The target was a bacterial RNase H type-1 domain-containing protein.

Target sequence: MVEDITPPKRIVLIFDGGSRGNPGPAYGSYRLELPDLPPMDRSIEFEEPLTNNQAEYRTLLAALETLVELLEQRGTPTHGTILEIQTDSELVARQLSGVYKVRNPKLQPLYDRVRALLARFDHWEVHWQPREVIYQYFGH

Starting nanobody, numbered sequentially along the chain: QLQLVESGGGLVQAGGSMRLSCAASRNVDDFSVGWHRQAPGKQRELVAKIIFGGILYADSVKGRFTISRDNTKNTVYLQMNSLKVEDTAVYYCAALDLDTLERYWGQGTQVTVSS

In silico complex, binder last:
């Protein structure tokens, strides 16, 4: 039997968030790579002080919302694609993959919303990357 | 249900400034709010938004445009400086309910930048 030999289209989402002081002045950056578009880079400055982990999750949420809106605007279905998420946050990577439970009450609502957005995709993966790989995209 | 009404658009000379306002029919603290624009023959594009307490801009407007909000007036602003002809577009206020993921749009306001 011959399966569909067309490789699935891969969307890459790269993000990094952080703060100075943890908690402190917080920032984030993300990159969206879609097959038929130039890469889209965005940087974020947060209005309130955040912990590093809060900044990571809020940055991921902003990237996912932007991606979902972009796909809806273009009429591009999420089936037949793989969403690859890259991060240097071990906590976020392990929580999304199910290795770590989310026990922090301030992170739980962020995690739940990330999972709700990810549920729009038939297939998604989270890949941990060393800091120096992520740093090359955003300088942080 | 949420209603969004834009104001402040019009004709402006290149290099000039303009401020857009977006009045929301109720409090939008739990929404992502922002501005999109659509030039003739192009797809609507993000200009700026406030989402999960973060502010982000499209690269084409970074350093020239500033988004802000006044929660006591349920109003979102876009201050546009150093305007270019390529900024000519219909500008739409947008809001996303972060709980239901429902998106709301205003009717748009025309901004025309002349050389």
């Amino acid at each position: 039997m011959v399966e569909d030999i067309t490789p699935p289209k891969r969307i890459v989402l790269i993000f990094d968030g952080g703060s100075r002081g943890n908690p402190g002045p917080a920032y984030g950056s993300y990159r969206l790579e879609l097959p038929d578009l130039p890469p889209m880079d965005r940087s974020i400055e947060f209005e309130e002080p955040l912990t590093n982990n809060q900044a990571e999750y809020r940055t991921l949420l902003a990237a996912l919302e932007t991606l979902v809106e972009l796909l809806e605007q273009r009429g591009t279905p999420t089936h037949g694609t793989i969403l690859e998420i890259q991060t240097d946050s071990e906590l976020v990577a392990r929580q999304l993959s199910g290795v770590y439970k989310v026990r922090n009450p301030k992170l739980q609502p962020l995690y739940d919303r990330v999972r709700a957005l990810l549920a729009r995709f038939d297939h998604w993966e989270v890949h941990w990357q060393p800091r120096e790989v992520i740093y090359q995209y955003f300088g942080h | 249900q949420l209603q969004l009404v834009e104001s402040g658009g019009g004709l402006v000379q290149a290099g000039g400034s303009m401020r857009l306002s977006c009045a929301a029919s109720r409090n939008v603290d739990d929404f992502s709010v922002g501005w999109h624009r659509q030039a003739p023959g192009k797809q609507r594009e993000l200009v700026a938004k406030i989402i999960f307490g973060g502010i982000l801009y499209a690269d084409s407007v970074k350093g020239r445009f500033t988004i802000s909000r006044d929660n006591t007036k349920n109003t979102v602003y876009l201050q546009m400086n150093s305007l270019k002809v390529e900024d000519t577009a219909v500008y739409y206020c947008a809001a996303l309910d972060l709980d239901t993921l429902e998106r709301y749009w205003g009717q748009g306001t025309q901004v025309t930048v002349s050389s």

All structures and binding outcomes here were predicted from computer models rather than measured.

The first variant, F31Y+I55R+L101Q, was predicted to strengthen binding over the starting design and became the baseline. In the binder's CDR3, L101 had rested against target L117, whereas Q101 hydrogen-bonded to target E65 and lay against R120. In CDR2, R55 kept isoleucine's backbone bond to target E45 and its contact with E47. Position 31 in CDR1 made no lasting contact in either form. Some polar contacts elsewhere disappeared, and the gain could not be assigned to one edit.

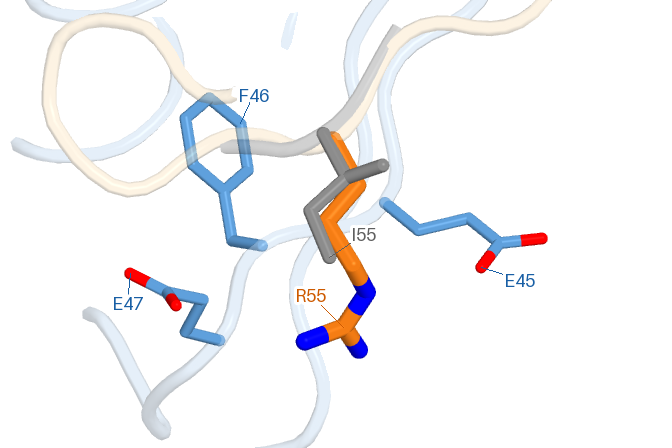
I55R, with the old side chain in gray, the new one in orange, and target E45, F46 and E47 in blue. Here and below, any dashes link polar atoms that lie close in one sampled model; the discussion ignores those that don't recur across predictions.

I50H+F52R was expected to hurt binding and was dropped. Binder F52, in CDR2, had nestled against L61, E65 and R113 on the target's helices. Arginine kept only the backbone hydrogen bond to target R58, and neighboring binder I51 lost its packing against target A62 and E65. Position 50 had little contact before or after, so lost nonpolar packing was a plausible cause, although either edit could have contributed.

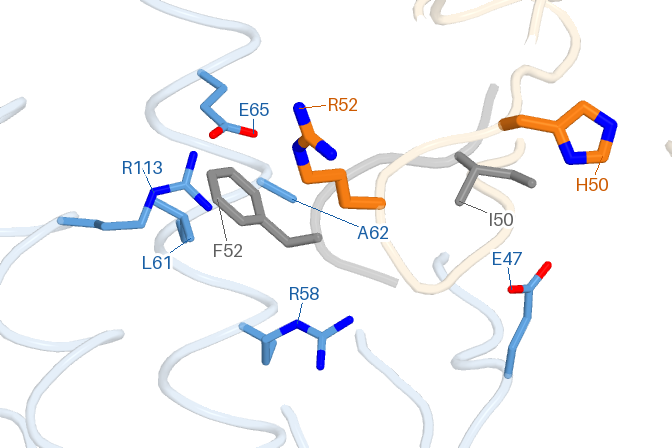
F52R and I50H with target E47, R58, L61, A62, E65 and R113.

R55K+L56I was predicted to be harmless but no improvement, so the baseline stood. In CDR2, K55 added a salt bridge to target E47, and I56 reached Y30 and R42 on the target's strands as well as I44. Losses elsewhere, including the backbone bond between binder G53 and target E47, may have offset these gains.

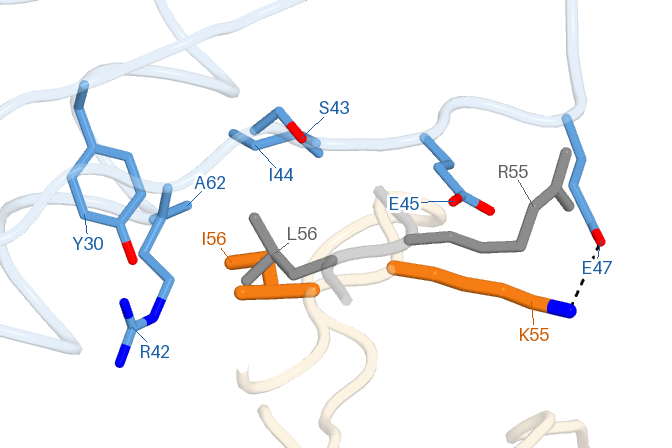
R55K and L56I with target Y30, R42, I44, E45 and E47.

F52G+L56I was predicted to be very harmful and was rejected. The binder could not be placed reliably on the target, leaving no new contacts to examine. Because L56I had just been tolerated, suspicion fell on the glycine, which removed the side chain that had covered target L61.

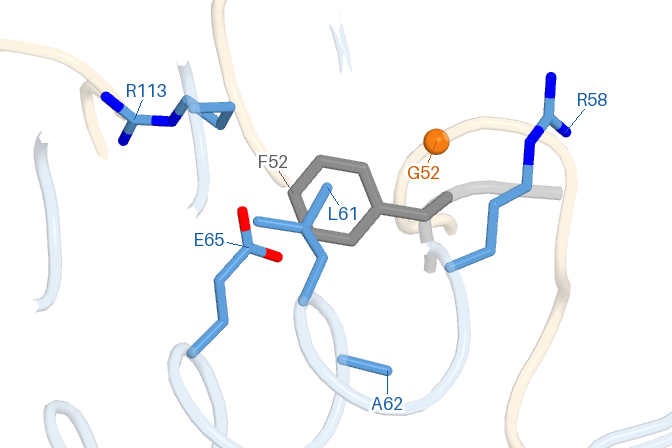
F52G with target R58, L61, A62, E65 and R113.

G53F alone was predicted to weaken binding greatly and was discarded. Binder G53 had paired its backbone with that of E47 in a target loop, and the variant yielded no dependable model of the complex. A bulky ring probably could not fit where the two chains ran so close.

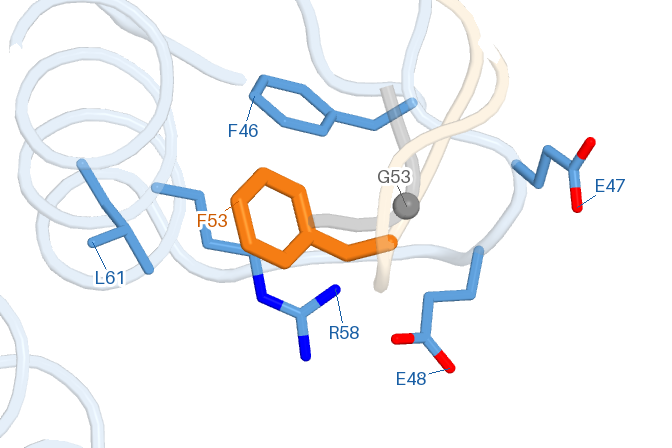
G53F with target F46, E47, E48, R58 and L61.

R55S+L96I+R103Y was expected to hurt, and the baseline was kept. S55 retained the backbone bond to target E45 but no longer touched E47, which also lost its salt bridge to binder R69. In CDR3, I96 pressed against target E69, while Y103 exchanged arginine's salt bridge with that residue for a hydrogen bond to target E72. Removing two positive charges opposite an acidic surface may have been costly, but the edits were not separated.

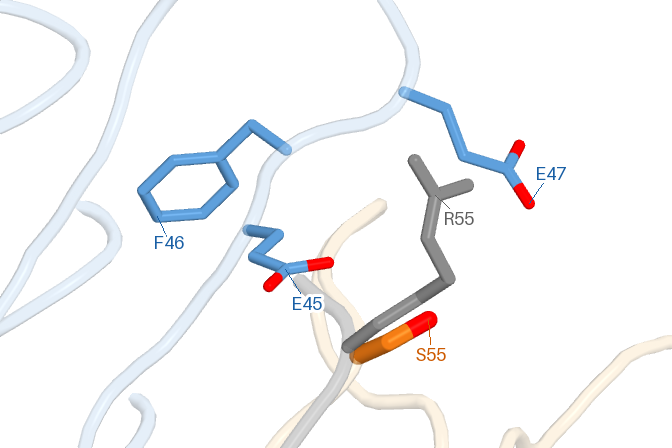
R55S with target E45, F46 and E47.

L96F was predicted to be helpful and joined the baseline. Leucine at this CDR3 position had only grazed target E69, whereas phenylalanine lay against both E65 and L117. The larger ring probably filled space over the target's helices, where even a glutamate offers a nonpolar stem. Binder S32 also gained a hydrogen bond to target E65, although some other contacts were lost.

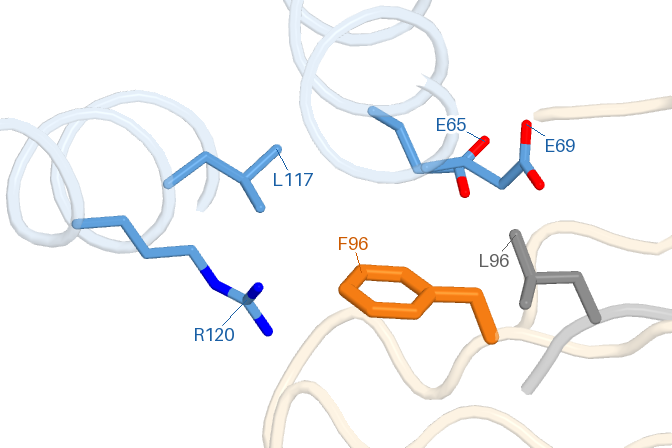
L96F with target E65, E69, L117 and R120.

F52Q+A58Y+D99W was expected to hurt severely and was set aside. No trustworthy arrangement of the complex emerged, so only the old contacts offered clues. Binder F52 had covered target R58, L61, L110 and R113, a patch likely to suit polar glutamine poorly. D99W removed the charge that had paired with target R113, and A58Y added bulk near target R42. Any of the three could have contributed.

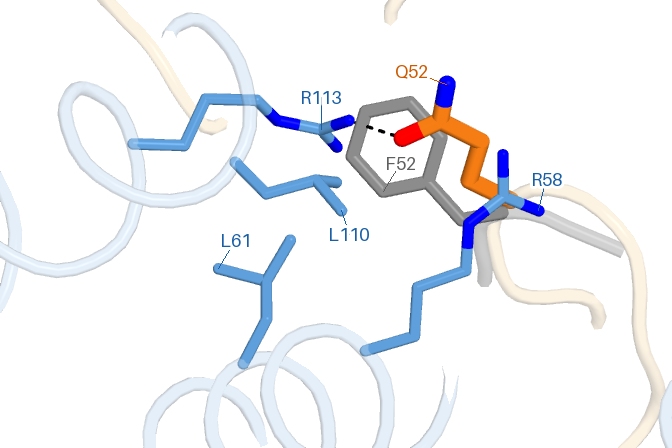
F52Q with target R58, L61, L110 and R113.

S32A+F52M was predicted to strengthen binding, and both edits were carried forward. In CDR1, A32 stayed against target E65 without serine's hydrogen bond. M52 preserved the contacts with target R58, L61 and L110 but left R113, which gained a salt bridge to binder D30. The bridge from binder R69 to target E47 also returned. Flexible methionine may have let its neighbors settle better, though neither edit was tested alone.

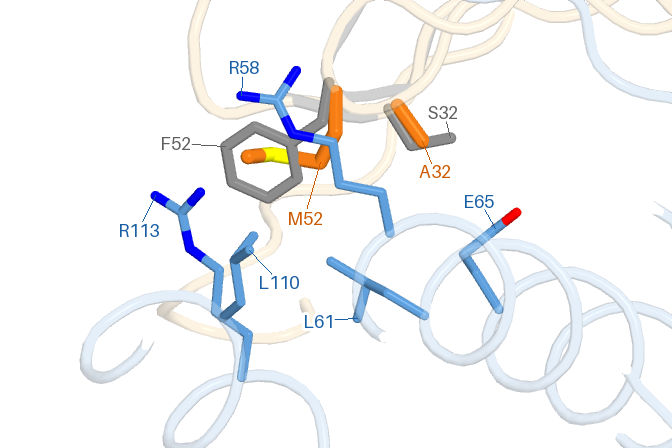
F52M and S32A with target R58, L61, E65, L110 and R113.

L56I by itself was predicted to be harmless, with no gain to carry forward. Binder I56 kept leucine's contact with target I44 and added one with R42. The target's strand apparently accepted either nonpolar shape.

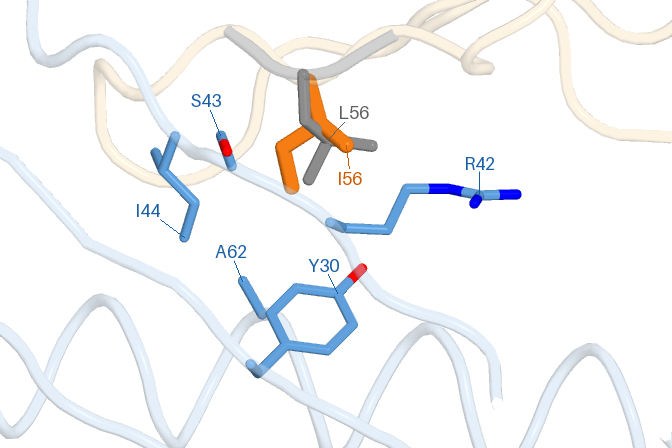
L56I with target Y30, R42, S43, I44 and A62.

M52L+R55T+L56I was expected neither to help nor to hurt, leaving the baseline in place. Binder L52 held on to target R58 but not L61 or L110, and I56 again reached target R42. T55 gave up the salt bridge to target E47, but kept the backbone pairing with E45 and added a hydrogen bond to that residue's backbone. A positive charge at binder position 55 thus appeared dispensable here.

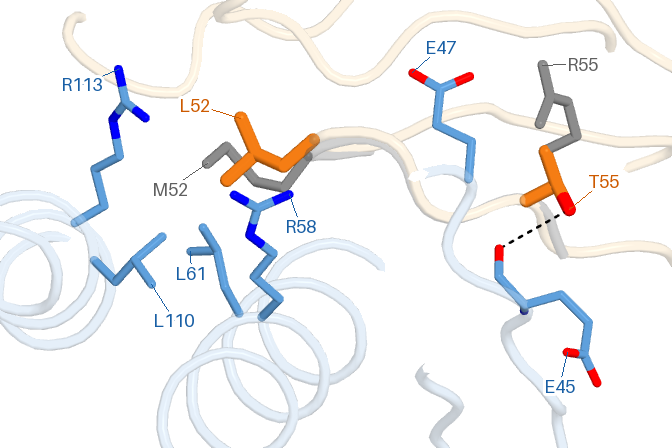
M52L and R55T with target E45, E47, R58, L61, L110 and R113.

M52V left predicted binding about the same and was not adopted. The shorter valine retained its backbone bond and packing with target R58 but no longer reached L61 or L110. Elsewhere, binder H36 and K49 gained contacts with target E69 while other contacts lapsed. A modest hydrophobic side chain seemed sufficient at position 52.

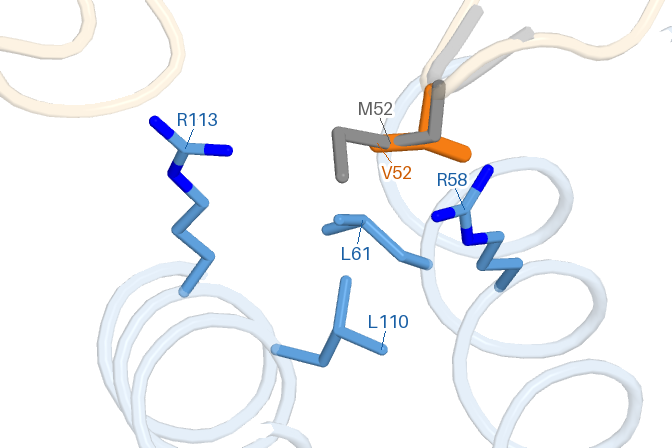
M52V with target R58, L61, L110 and R113.

V28T+M52L+L56I was predicted to be neutral, and the baseline stayed. Binder position 28, in CDR1, had no persistent contact as either residue. As before, L52 drew back from target L61 and L110 while I56 added target R42, supporting the view that both sites tolerated conservative exchanges.

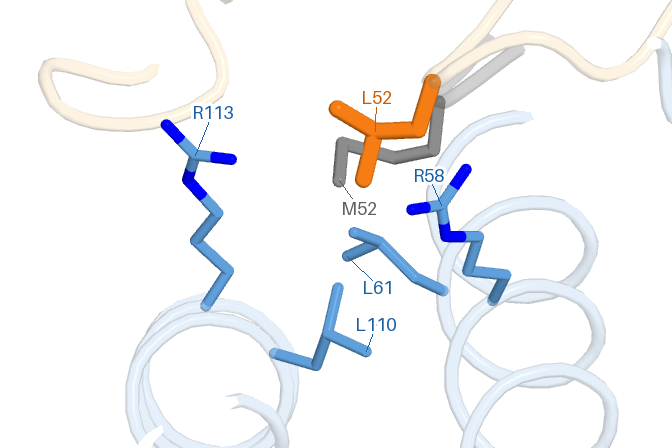
M52L with target R58, L61, L110 and R113.

G53S+R55K+Q101L was predicted to be harmless but did not displace the baseline. Binder S53 preserved the backbone bond to target E47 and added hydrogen bonds to E48 and R58, suggesting room for a small side chain. K55 maintained the salt bridge to target E47. L101 replaced glutamine's hydrogen bonds to target A116 and R120 with packing along A116, L117 and R120.

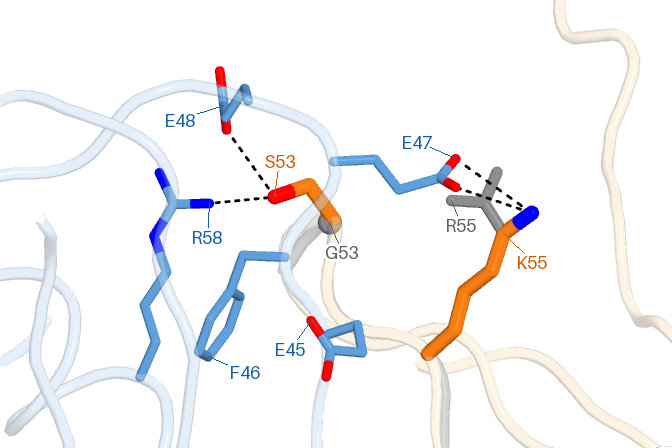
G53S and R55K with target E45, F46, E47, E48 and R58.

A32N+G54I+Q101E was predicted to weaken binding sharply and was rejected. The binder shifted on the target. N32 only brushed target E65, where alanine had sat closely, and I54 pressed on target I44 and F46, which glycine had scarcely reached. E101 formed a salt bridge with target R120 but lost glutamine's other contacts. The bridges from binder D30 to target R113 and binder K49 to target E65 also broke. Added bulk at 32 or 54 may have displaced the binder, but no edit was isolated.

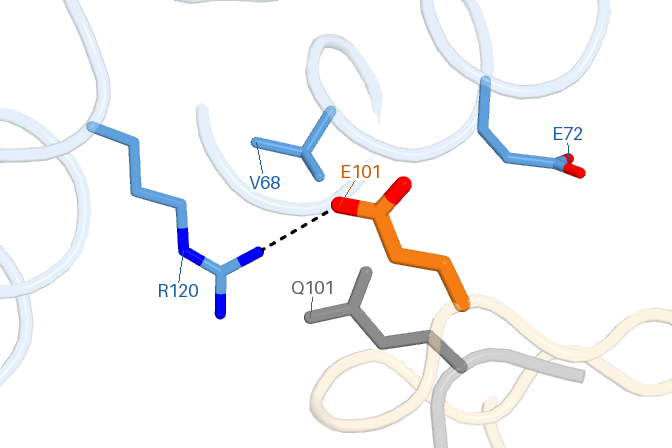
Q101E with target V68, E72 and R120, the old binder overlaid on the new pose.

The best design overall carried F31Y+S32A+F52M+I55R+L96F+L101Q and was predicted to bind far better than the starting nanobody.

Final sequence: QLQLVESGGGLVQAGGSMRLSCAASRNVDDYAVGWHRQAPGKQRELVAKIIMGGRLYADSVKGRFTISRDNTKNTVYLQMNSLKVEDTAVYYCAAFDLDTQERYWGQGTQVTVSS

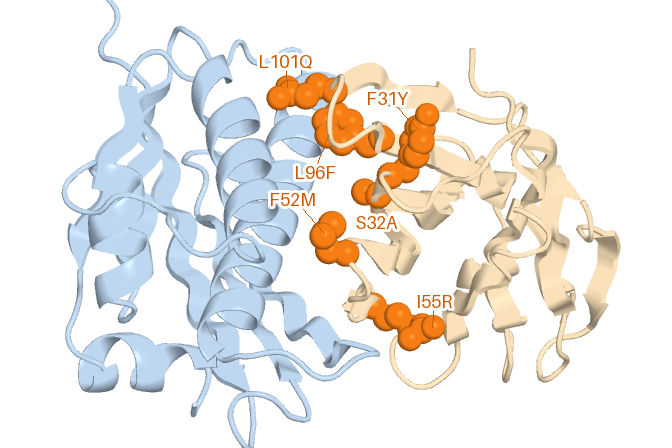
The whole final complex, with the target in pale blue, the binder in pale orange and side chains that differ from the start as orange spheres.

The predictions favored a binder whose CDR2 backbone, at 53 and 55, paired with target E47 and E45. Around this pairing, they favored hydrophobic side chains at binder 51 and 52 near target R58 and L61, and at 56 against target I44. Phenylalanine at binder 96, spanning target E65 and L117, was the only edit predicted to help on its own. Alanine suited binder position 32, and glutamine or leucine suited 101.

Complementary charges completed the modeled interface: binder R44, K49, R55, R69 and R103 faced the target's glutamates, while binder D30 and D99 met target R113. The predictions argued against bulk at binder 53. With less certainty, because the edits came in groups, they also disfavored glycine, arginine or glutamine at 52, larger residues at 32 and 54, and losing the positive charges at 55 and 103 together.